Biochemist: How does a binder grip a surface crowded with charges? Acids and bases like being in water, so covering them is costly unless each gets a partner.

Structural biologist: That is the problem at this site on the transcription regulator TrmB N-terminal domain-containing protein from the DPANN group. Acidic and basic side chains lie among a few aromatic and aliphatic ones, across helices, strands and loops. The structures and binding effects here all come from computation, with nothing measured.

Biochemist: The target sequence is: MDVQALRNLGLTEGEIKVYIALIRLGETTTGPLVDESGVSVSKVYVILDRLADKGLVSHIVRQKTKHFKAADPQRLIVYNKEKQEALKEQEKELQKLIPMLSLQEHTAMTEETAQVYDGLRGIQTARERTLKIMDKGDEMWIIGIAKTPYEGPMTPYFQDYHKRRYEKGIFCRYLYNNYANKHAVLSATYPLSEVRFMPPGLITHSWMEIYADTVTIGINKGKSFSVVIQNQEVANSFKIYSKLLWDMAAGFSARRKLKK

The starting binder, a nanobody, is: QVQLVESGGGLVQAGGSLRLSCAASGSDIQFYTMGWYRQAPGKQRELVATILPSDFTDYADSVKGRFTISRDNAKNTVYLQMNSLKPEDTAVYYCRHKLTTSPGSEIYWGQGTQVTVSS

Computed backbone of the complex, before any changes:
């Protein structure tokens, strides 16, 4: 029996052993339960209490002795739903906290900074900053876009991100590596979006995002990470570079690739 | 700080043309979104045209095809060429500079220039 789903619910190995033993035995006392589960007498009562708190075990008193049984296995679904509701409540509390944290961040982040964000989640954090800072009528550049991380496990995130971006009225100019065709085709269908390809032979190991007073440089060689540079002069310089590359790429639009 | 000075307004007959100018100082306009807005008497200020650092332009439907926004980065000046003017175009026209930074946006306006279109 594969019990990985019970581990994913957050049950300990002892809780799983006791729960499965109760399913097998039916209504029983602790003696047979200790024997079947392999969990010690000293631990079995604590484990039963924890399972009962989760609604997975119940008891009755029969002839002055407690008898235990597993609740209907459908209670596993109910317990999972209870965890979902607890997570929703935690989110509500975080939403109350975020404005206070943002105020403190704002006070501390009045200076120019460079920060490194690790992994795919770090890429998300850096990208979400664009929506925090920009609004309707702003524009951004994404340059040197490769297959990864944009055509992989992050694809649903990037599709959702760009929907939120164009619904907020932010224009995006994408400059893809010449081999990154599938993602470029999708991006070309988005509102407030324009797509071009790097000329053949211009291949980069990093990508750049330029917006407002910020440049983000992403690197996908070995571990993924990104560097976020907040500096107006750096951003202005990279906007010049971006426009130069964009103008050089005028003959390499996504429409030309689609017609082939 | 950023200062914007509009010029080129005046009285013109319907069907005529005017060119508005917006000279900027204290900021290099090539890096920021610039725009023209207008406000007719008794009405709210409304968007007329915008130009992005990438030279992408956008227009209100009421002026599309008749008005053209442009800029000269060497002169640090934004223009609005207004053709086929109608009495409904009568308004004070304002230049707008938008500076987007990492706590938020700062918006600068000029003092405005009057455009009057007679029938």

Numbering runs sequentially along each chain, without an antibody scheme. What would you expect from p.Pro53Glu + p.Ser54His + p.Leu99Phe?

Structural biologist: Expect much weaker binding. The design has no reliable placement on the target. In the parent sequence, CDR2 residue Pro53 rests against target Glu139, while Ser54 hydrogen-bonds to target Glu139 and Arg173 and lies against Trp141. Leu99, in CDR3, only grazes target Gln232. A glutamate beside Glu139 could be repelled, and histidine may not fit where serine does, but the changes cannot be separated.

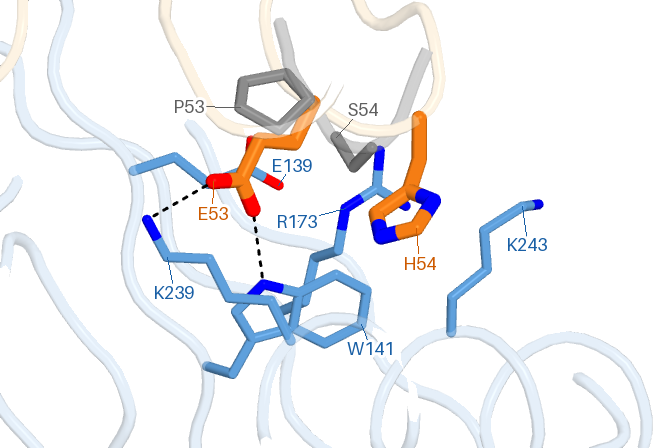
p.Ser54His and p.Pro53Glu near target Glu139, Trp141 and Arg173, with old side chains gray, new ones orange and target residues blue. In every panel, a dashed line is a polar contact in that particular model; the text follows the consensus of the predictions, so the two can differ.

Biochemist: Is p.Ser54Leu + p.Phe56Thr + p.Ser105Lys a better binder than the parent sequence?

Structural biologist: No, it is predicted to be far poorer, again without a dependable binding geometry. Leucine lacks the hydroxyl of Ser54, and threonine lacks the ring that CDR2 residue Phe56 sets against target Phe171. Ser105, in CDR3, only brushes target Asp135. Lost hydrogen bonds are a plausible cause, though not an isolated one.

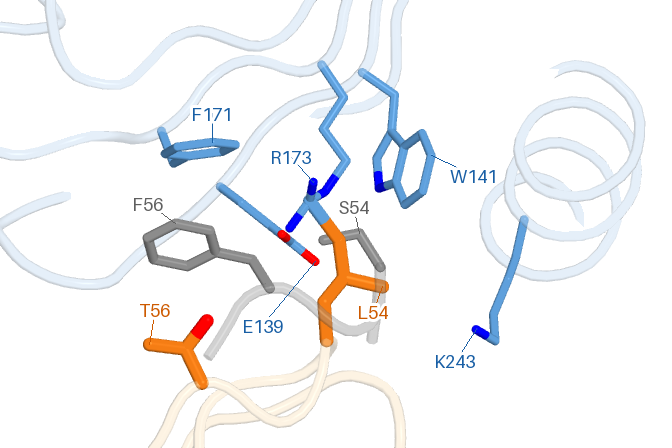
p.Ser54Leu and p.Phe56Thr with target Glu139, Trp141, Phe171 and Arg173.

Biochemist: Suppose I am considering ordering p.Ser54Leu + p.Thr100Ser + p.Ser102Thr. Does it bind better or worse?

Structural biologist: Much worse in the prediction, and its position is uncertain. Besides Ser54, this alters two well-connected CDR3 residues. Thr100 hydrogen-bonds to target Asp138 and nestles against Ile133 and Ala212. Ser102 hydrogen-bonds to target Arg129, Asp213 and Gln230. Both keep a hydroxyl, but removing one methyl and adding another could disturb the fit. Leu54 might also account for the whole loss.

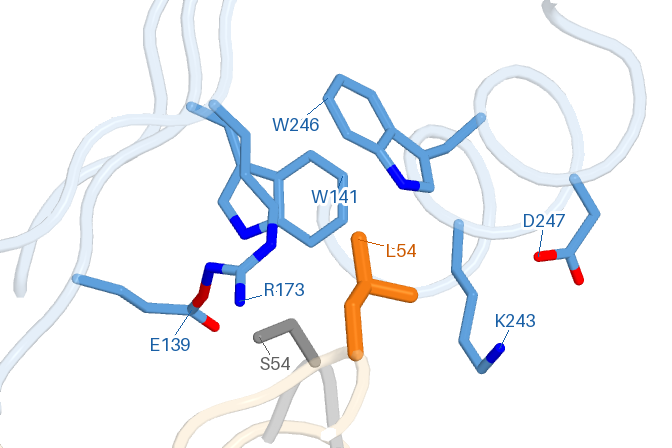
p.Ser54Leu with target Glu139, Trp141 and Arg173.

Biochemist: Briefly, how does p.Gln30Arg change binding?

Structural biologist: It erodes predicted binding, and the complex is no longer modelled with confidence. Gln30, in CDR1, has no stable contact to lose, so the contacts offer no explanation. We keep the starting design.

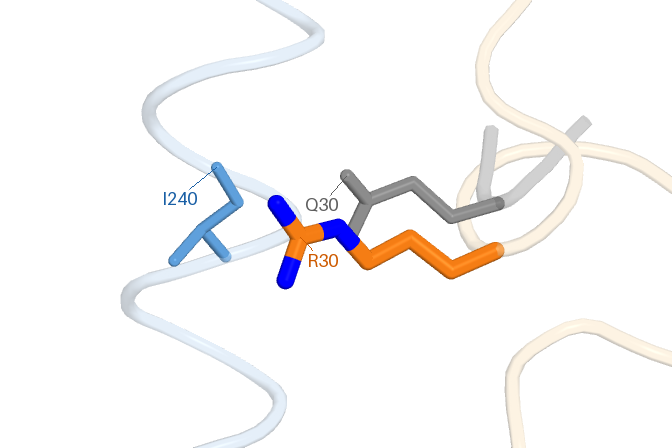
p.Gln30Arg near target Ile240.

Biochemist: What would you expect from p.Leu99Phe alone?

Structural biologist: Probably much stronger binding, and this becomes the parent sequence. Leu99 hardly reaches target Gln232, and Phe99 has no persistent target contact. Elsewhere, binder Phe56 gains contact with target Arg173, while Thr100 loses Ala212. Those shifts do not clearly explain such a large gain, though an effect on CDR3 shape is conceivable. The result also points to positions 53 and 54 as the trouble in the first design.

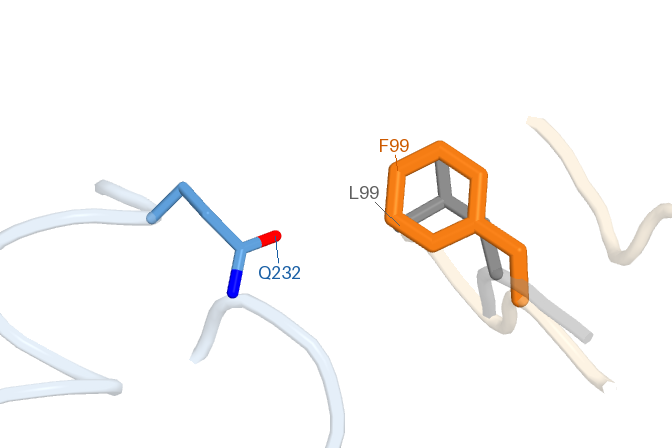
p.Leu99Phe near target Gln232.

Biochemist: Does p.Phe31Leu + p.Ser54Gly make a better binder than this parent sequence?

Structural biologist: No, a far poorer one by prediction, with no trustworthy placement. Phe31, in CDR1, lies against Asn236, Lys239 and Ile240 on a target helix, and leucine offers less surface to cover them. Glycine cannot crowd anything, but it removes the Ser54 hydroxyl and may loosen the loop. Either change could matter.

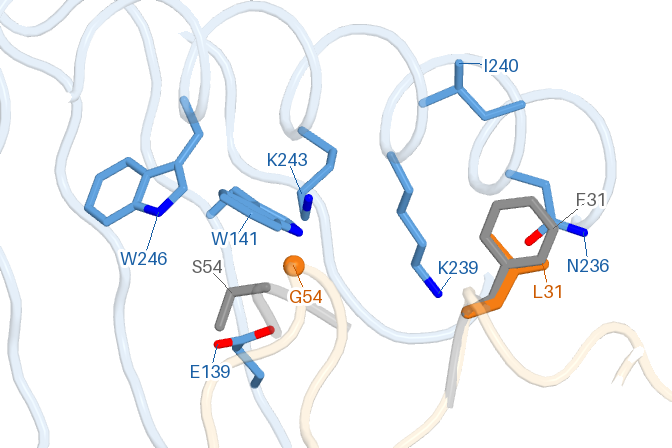
p.Ser54Gly and p.Phe31Leu laid onto the parent sequence's pose, with target Glu139, Trp141, Asn236, Lys239 and Ile240.

Biochemist: If I ordered p.Phe31Leu + p.Tyr32Leu + p.Pro53Tyr, would it bind better or worse?

Structural biologist: Worse, with a large predicted drop. Leu31 keeps target Asn236 and Ile240 but loses Lys239, and Leu32 gives up the faint touch of Tyr32 on Gln232. Tyr53 keeps target Glu139, reaches Lys239 and Trp141, and hydrogen-bonds to the latter. Binder Phe99 now meets Gln232, but Thr33 loses its hydrogen bond to the backbone of target Gly137. I infer that the new contacts fail to repay a disturbed CDR1 fit.

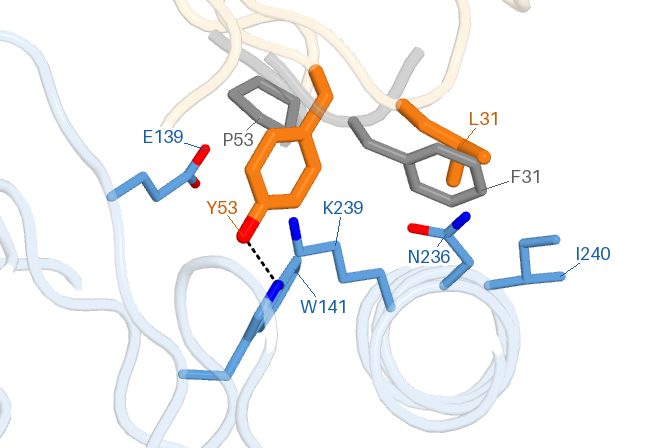
p.Pro53Tyr and p.Phe31Leu with target Glu139, Trp141, Asn236, Lys239 and Ile240.

Biochemist: What does p.Asp58Tyr + p.Pro103Arg do to binding?

Structural biologist: It boosts predicted binding, and both changes carry forward. Asp58, in CDR2, has no lasting contact, whereas Tyr58 lies against target Phe171. In CDR3, Pro103 only skims target Asp213, while Arg103 makes a backbone hydrogen bond to target His106. Unlike proline, arginine has a backbone NH and more freedom to turn, which may help. This comparison alone cannot assign the credit.

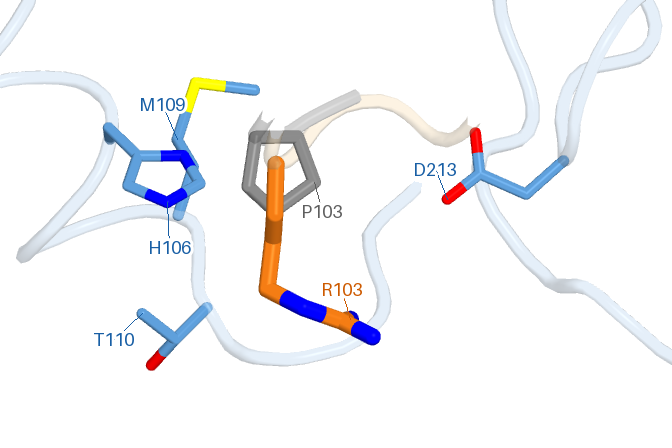
p.Pro103Arg with target His106 and Asp213.

Biochemist: What should I expect from p.Gln30Arg + p.Phe99Glu?

Structural biologist: Expect roughly unchanged binding, so the parent sequence stays. Glutamine and arginine at 30 both just brush target Ile240, and neither residue at 99 holds a target contact. Unless the effects cancel, the ring at 99 is dispensable here, and the earlier penalty for Arg30 depends on the surrounding sequence.

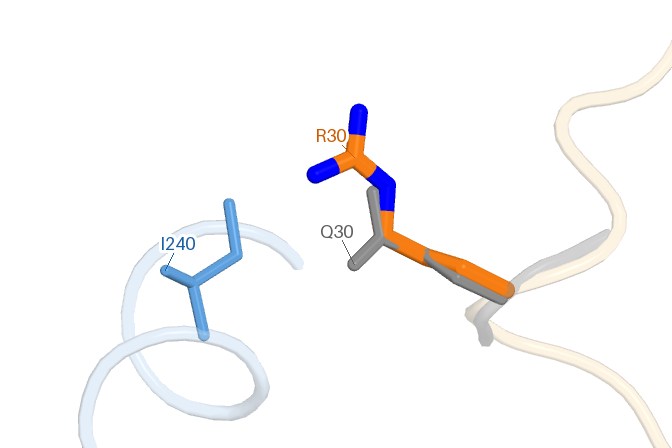
p.Gln30Arg beside target Ile240.

Biochemist: Is the p.Lys98Arg version the better binder?

Structural biologist: No, it is modelled as far poorer. Lys98, in CDR3, forms salt bridges with both Asp135 and Asp138 in a target loop. Arg98 keeps Asp138 and hydrogen-bonds to the backbone of Lys136, but loses Asp135. Binder Tyr58 also comes away from target Phe171. The charge is unchanged, so shape probably matters: lysine's compact ammonium group seems to fit between the acids better than a broad guanidinium.

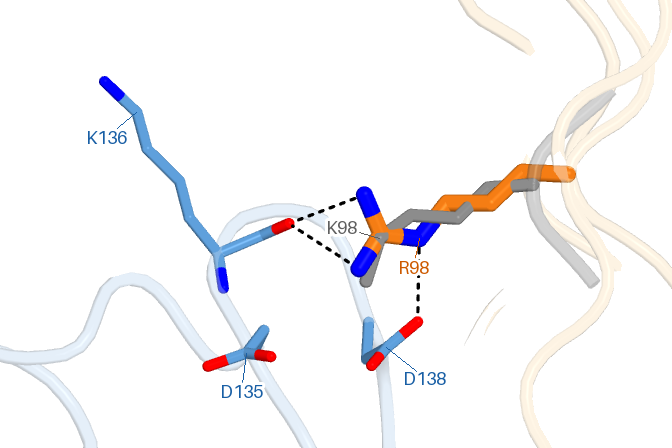
p.Lys98Arg with target Asp135, Lys136 and Asp138.

Biochemist: Say I order the reversion p.Tyr58Asp. Better or worse?

Structural biologist: Neither, predicted binding is about the same, and we keep Tyr58. Aspartate loses the contact with target Phe171 at no evident cost. That suggests Arg103 supplies most of the gain from the earlier pair.

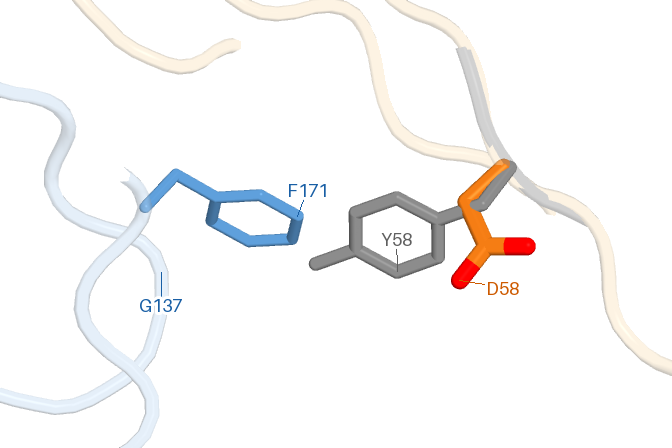
p.Tyr58Asp with target Gly137 and Phe171.

Biochemist: How does p.Phe56Gly + p.Tyr58Met + p.Phe99Glu affect binding?

Structural biologist: It strengthens binding in the model, and all three changes enter the parent sequence. Phe56 lies against target Phe171 and Arg173, whereas Gly56 merely grazes Arg173. Met58 retains the Phe171 contact, and Glu99, like Phe99, has no stable partner. Glycine might relax CDR2 while flexible methionine adapts to the target's ring, but the contacts do not explain the gain or single out one change.

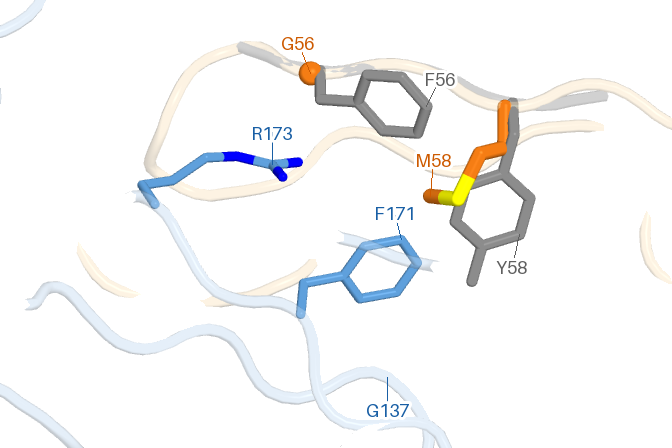
p.Phe56Gly and p.Tyr58Met with target Gly137, Phe171 and Arg173.

Biochemist: What would you expect from p.Phe31His + p.Tyr32Thr + p.Ser54Asn?

Structural biologist: Much weaker binding is likely, and no convincing bound arrangement emerges. Histidine puts a smaller, more polar ring where Phe31 meets the target helix, and Tyr32 has only its marginal Gln232 contact to lose. Asparagine can hydrogen-bond, but may not reproduce serine's geometry between target Glu139 and Arg173. The blame cannot be divided.

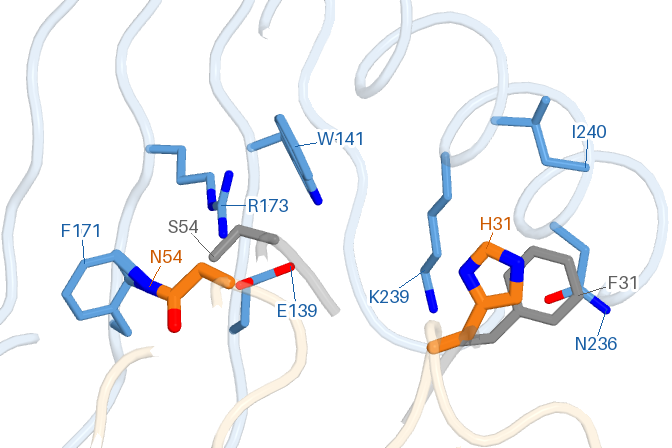
p.Ser54Asn and p.Phe31His with target Glu139, Trp141, Arg173, Asn236, Lys239 and Ile240.

Biochemist: Does p.Gln30Trp + p.Thr33Ser + p.Ser105His improve on the parent sequence?

Structural biologist: No, the prediction is far poorer. Trp30 reaches target Lys243, where Gln30 only brushes Ile240, and His105 turns a slight touch on target Asp135 into a hydrogen bond. However, Ser33 loses the bond Thr33 makes to the Gly137 backbone, and binder Pro53 leaves target Glu139. The larger side chains may shift the binder, or the methyl of Thr33 may be needed to orient its hydroxyl.

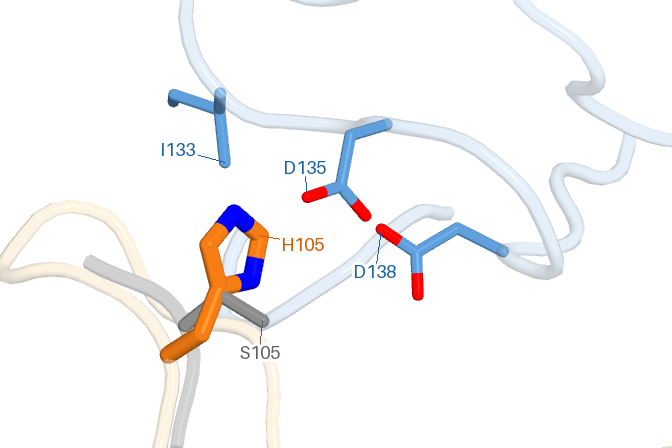
p.Ser105His with target Ile133, Asp135 and Asp138.

Biochemist: Which design is best overall?

Structural biologist: The one carrying p.Phe56Gly + p.Asp58Met + p.Leu99Glu + p.Pro103Arg relative to the start. Its predicted binding is far better, and its interface is modelled with confidence. Its sequence is: QVQLVESGGGLVQAGGSLRLSCAASGSDIQFYTMGWYRQAPGKQRELVATILPSDGTMYADSVKGRFTISRDNAKNTVYLQMNSLKPEDTAVYYCRHKETTSRGSEIYWGQGTQVTVSS

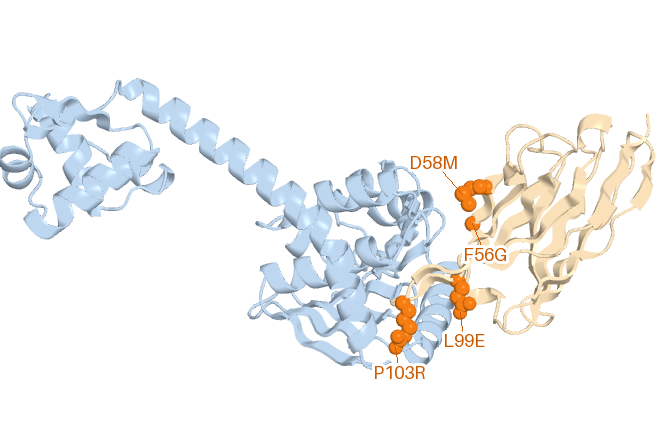
The final complex, with the target pale blue, the binder pale orange and side chains that differ from the start as orange spheres.

Biochemist: So what does this target want from a binder?

Structural biologist: The predictions favor precisely placed polar groups. They favor lysine at binder position 98, bridging target Asp135 and Asp138, and small hydroxyl side chains: Ser54 for Glu139 and Arg173, Thr33 for the Gly137 backbone, Thr100 for Asp138, and Ser102 for Arg129 and Asp213. Around these, the binder's Phe31 covers the helix at Ile240, Leu52 and Pro53 rest on Glu139, Met58 meets Phe171, and Asp55 pairs with Lys243.

The room for improvement appears at the margins, at 56, 58, 99 and 103, although the Arg103 hydrogen bond is not evident in the final model. The predictions argue against arginine at 98, against replacing Ser54 or Phe31, and against gaining contacts while losing the Thr33 hydrogen bond. Of those warnings, only the one about position 98 rests on a change made alone.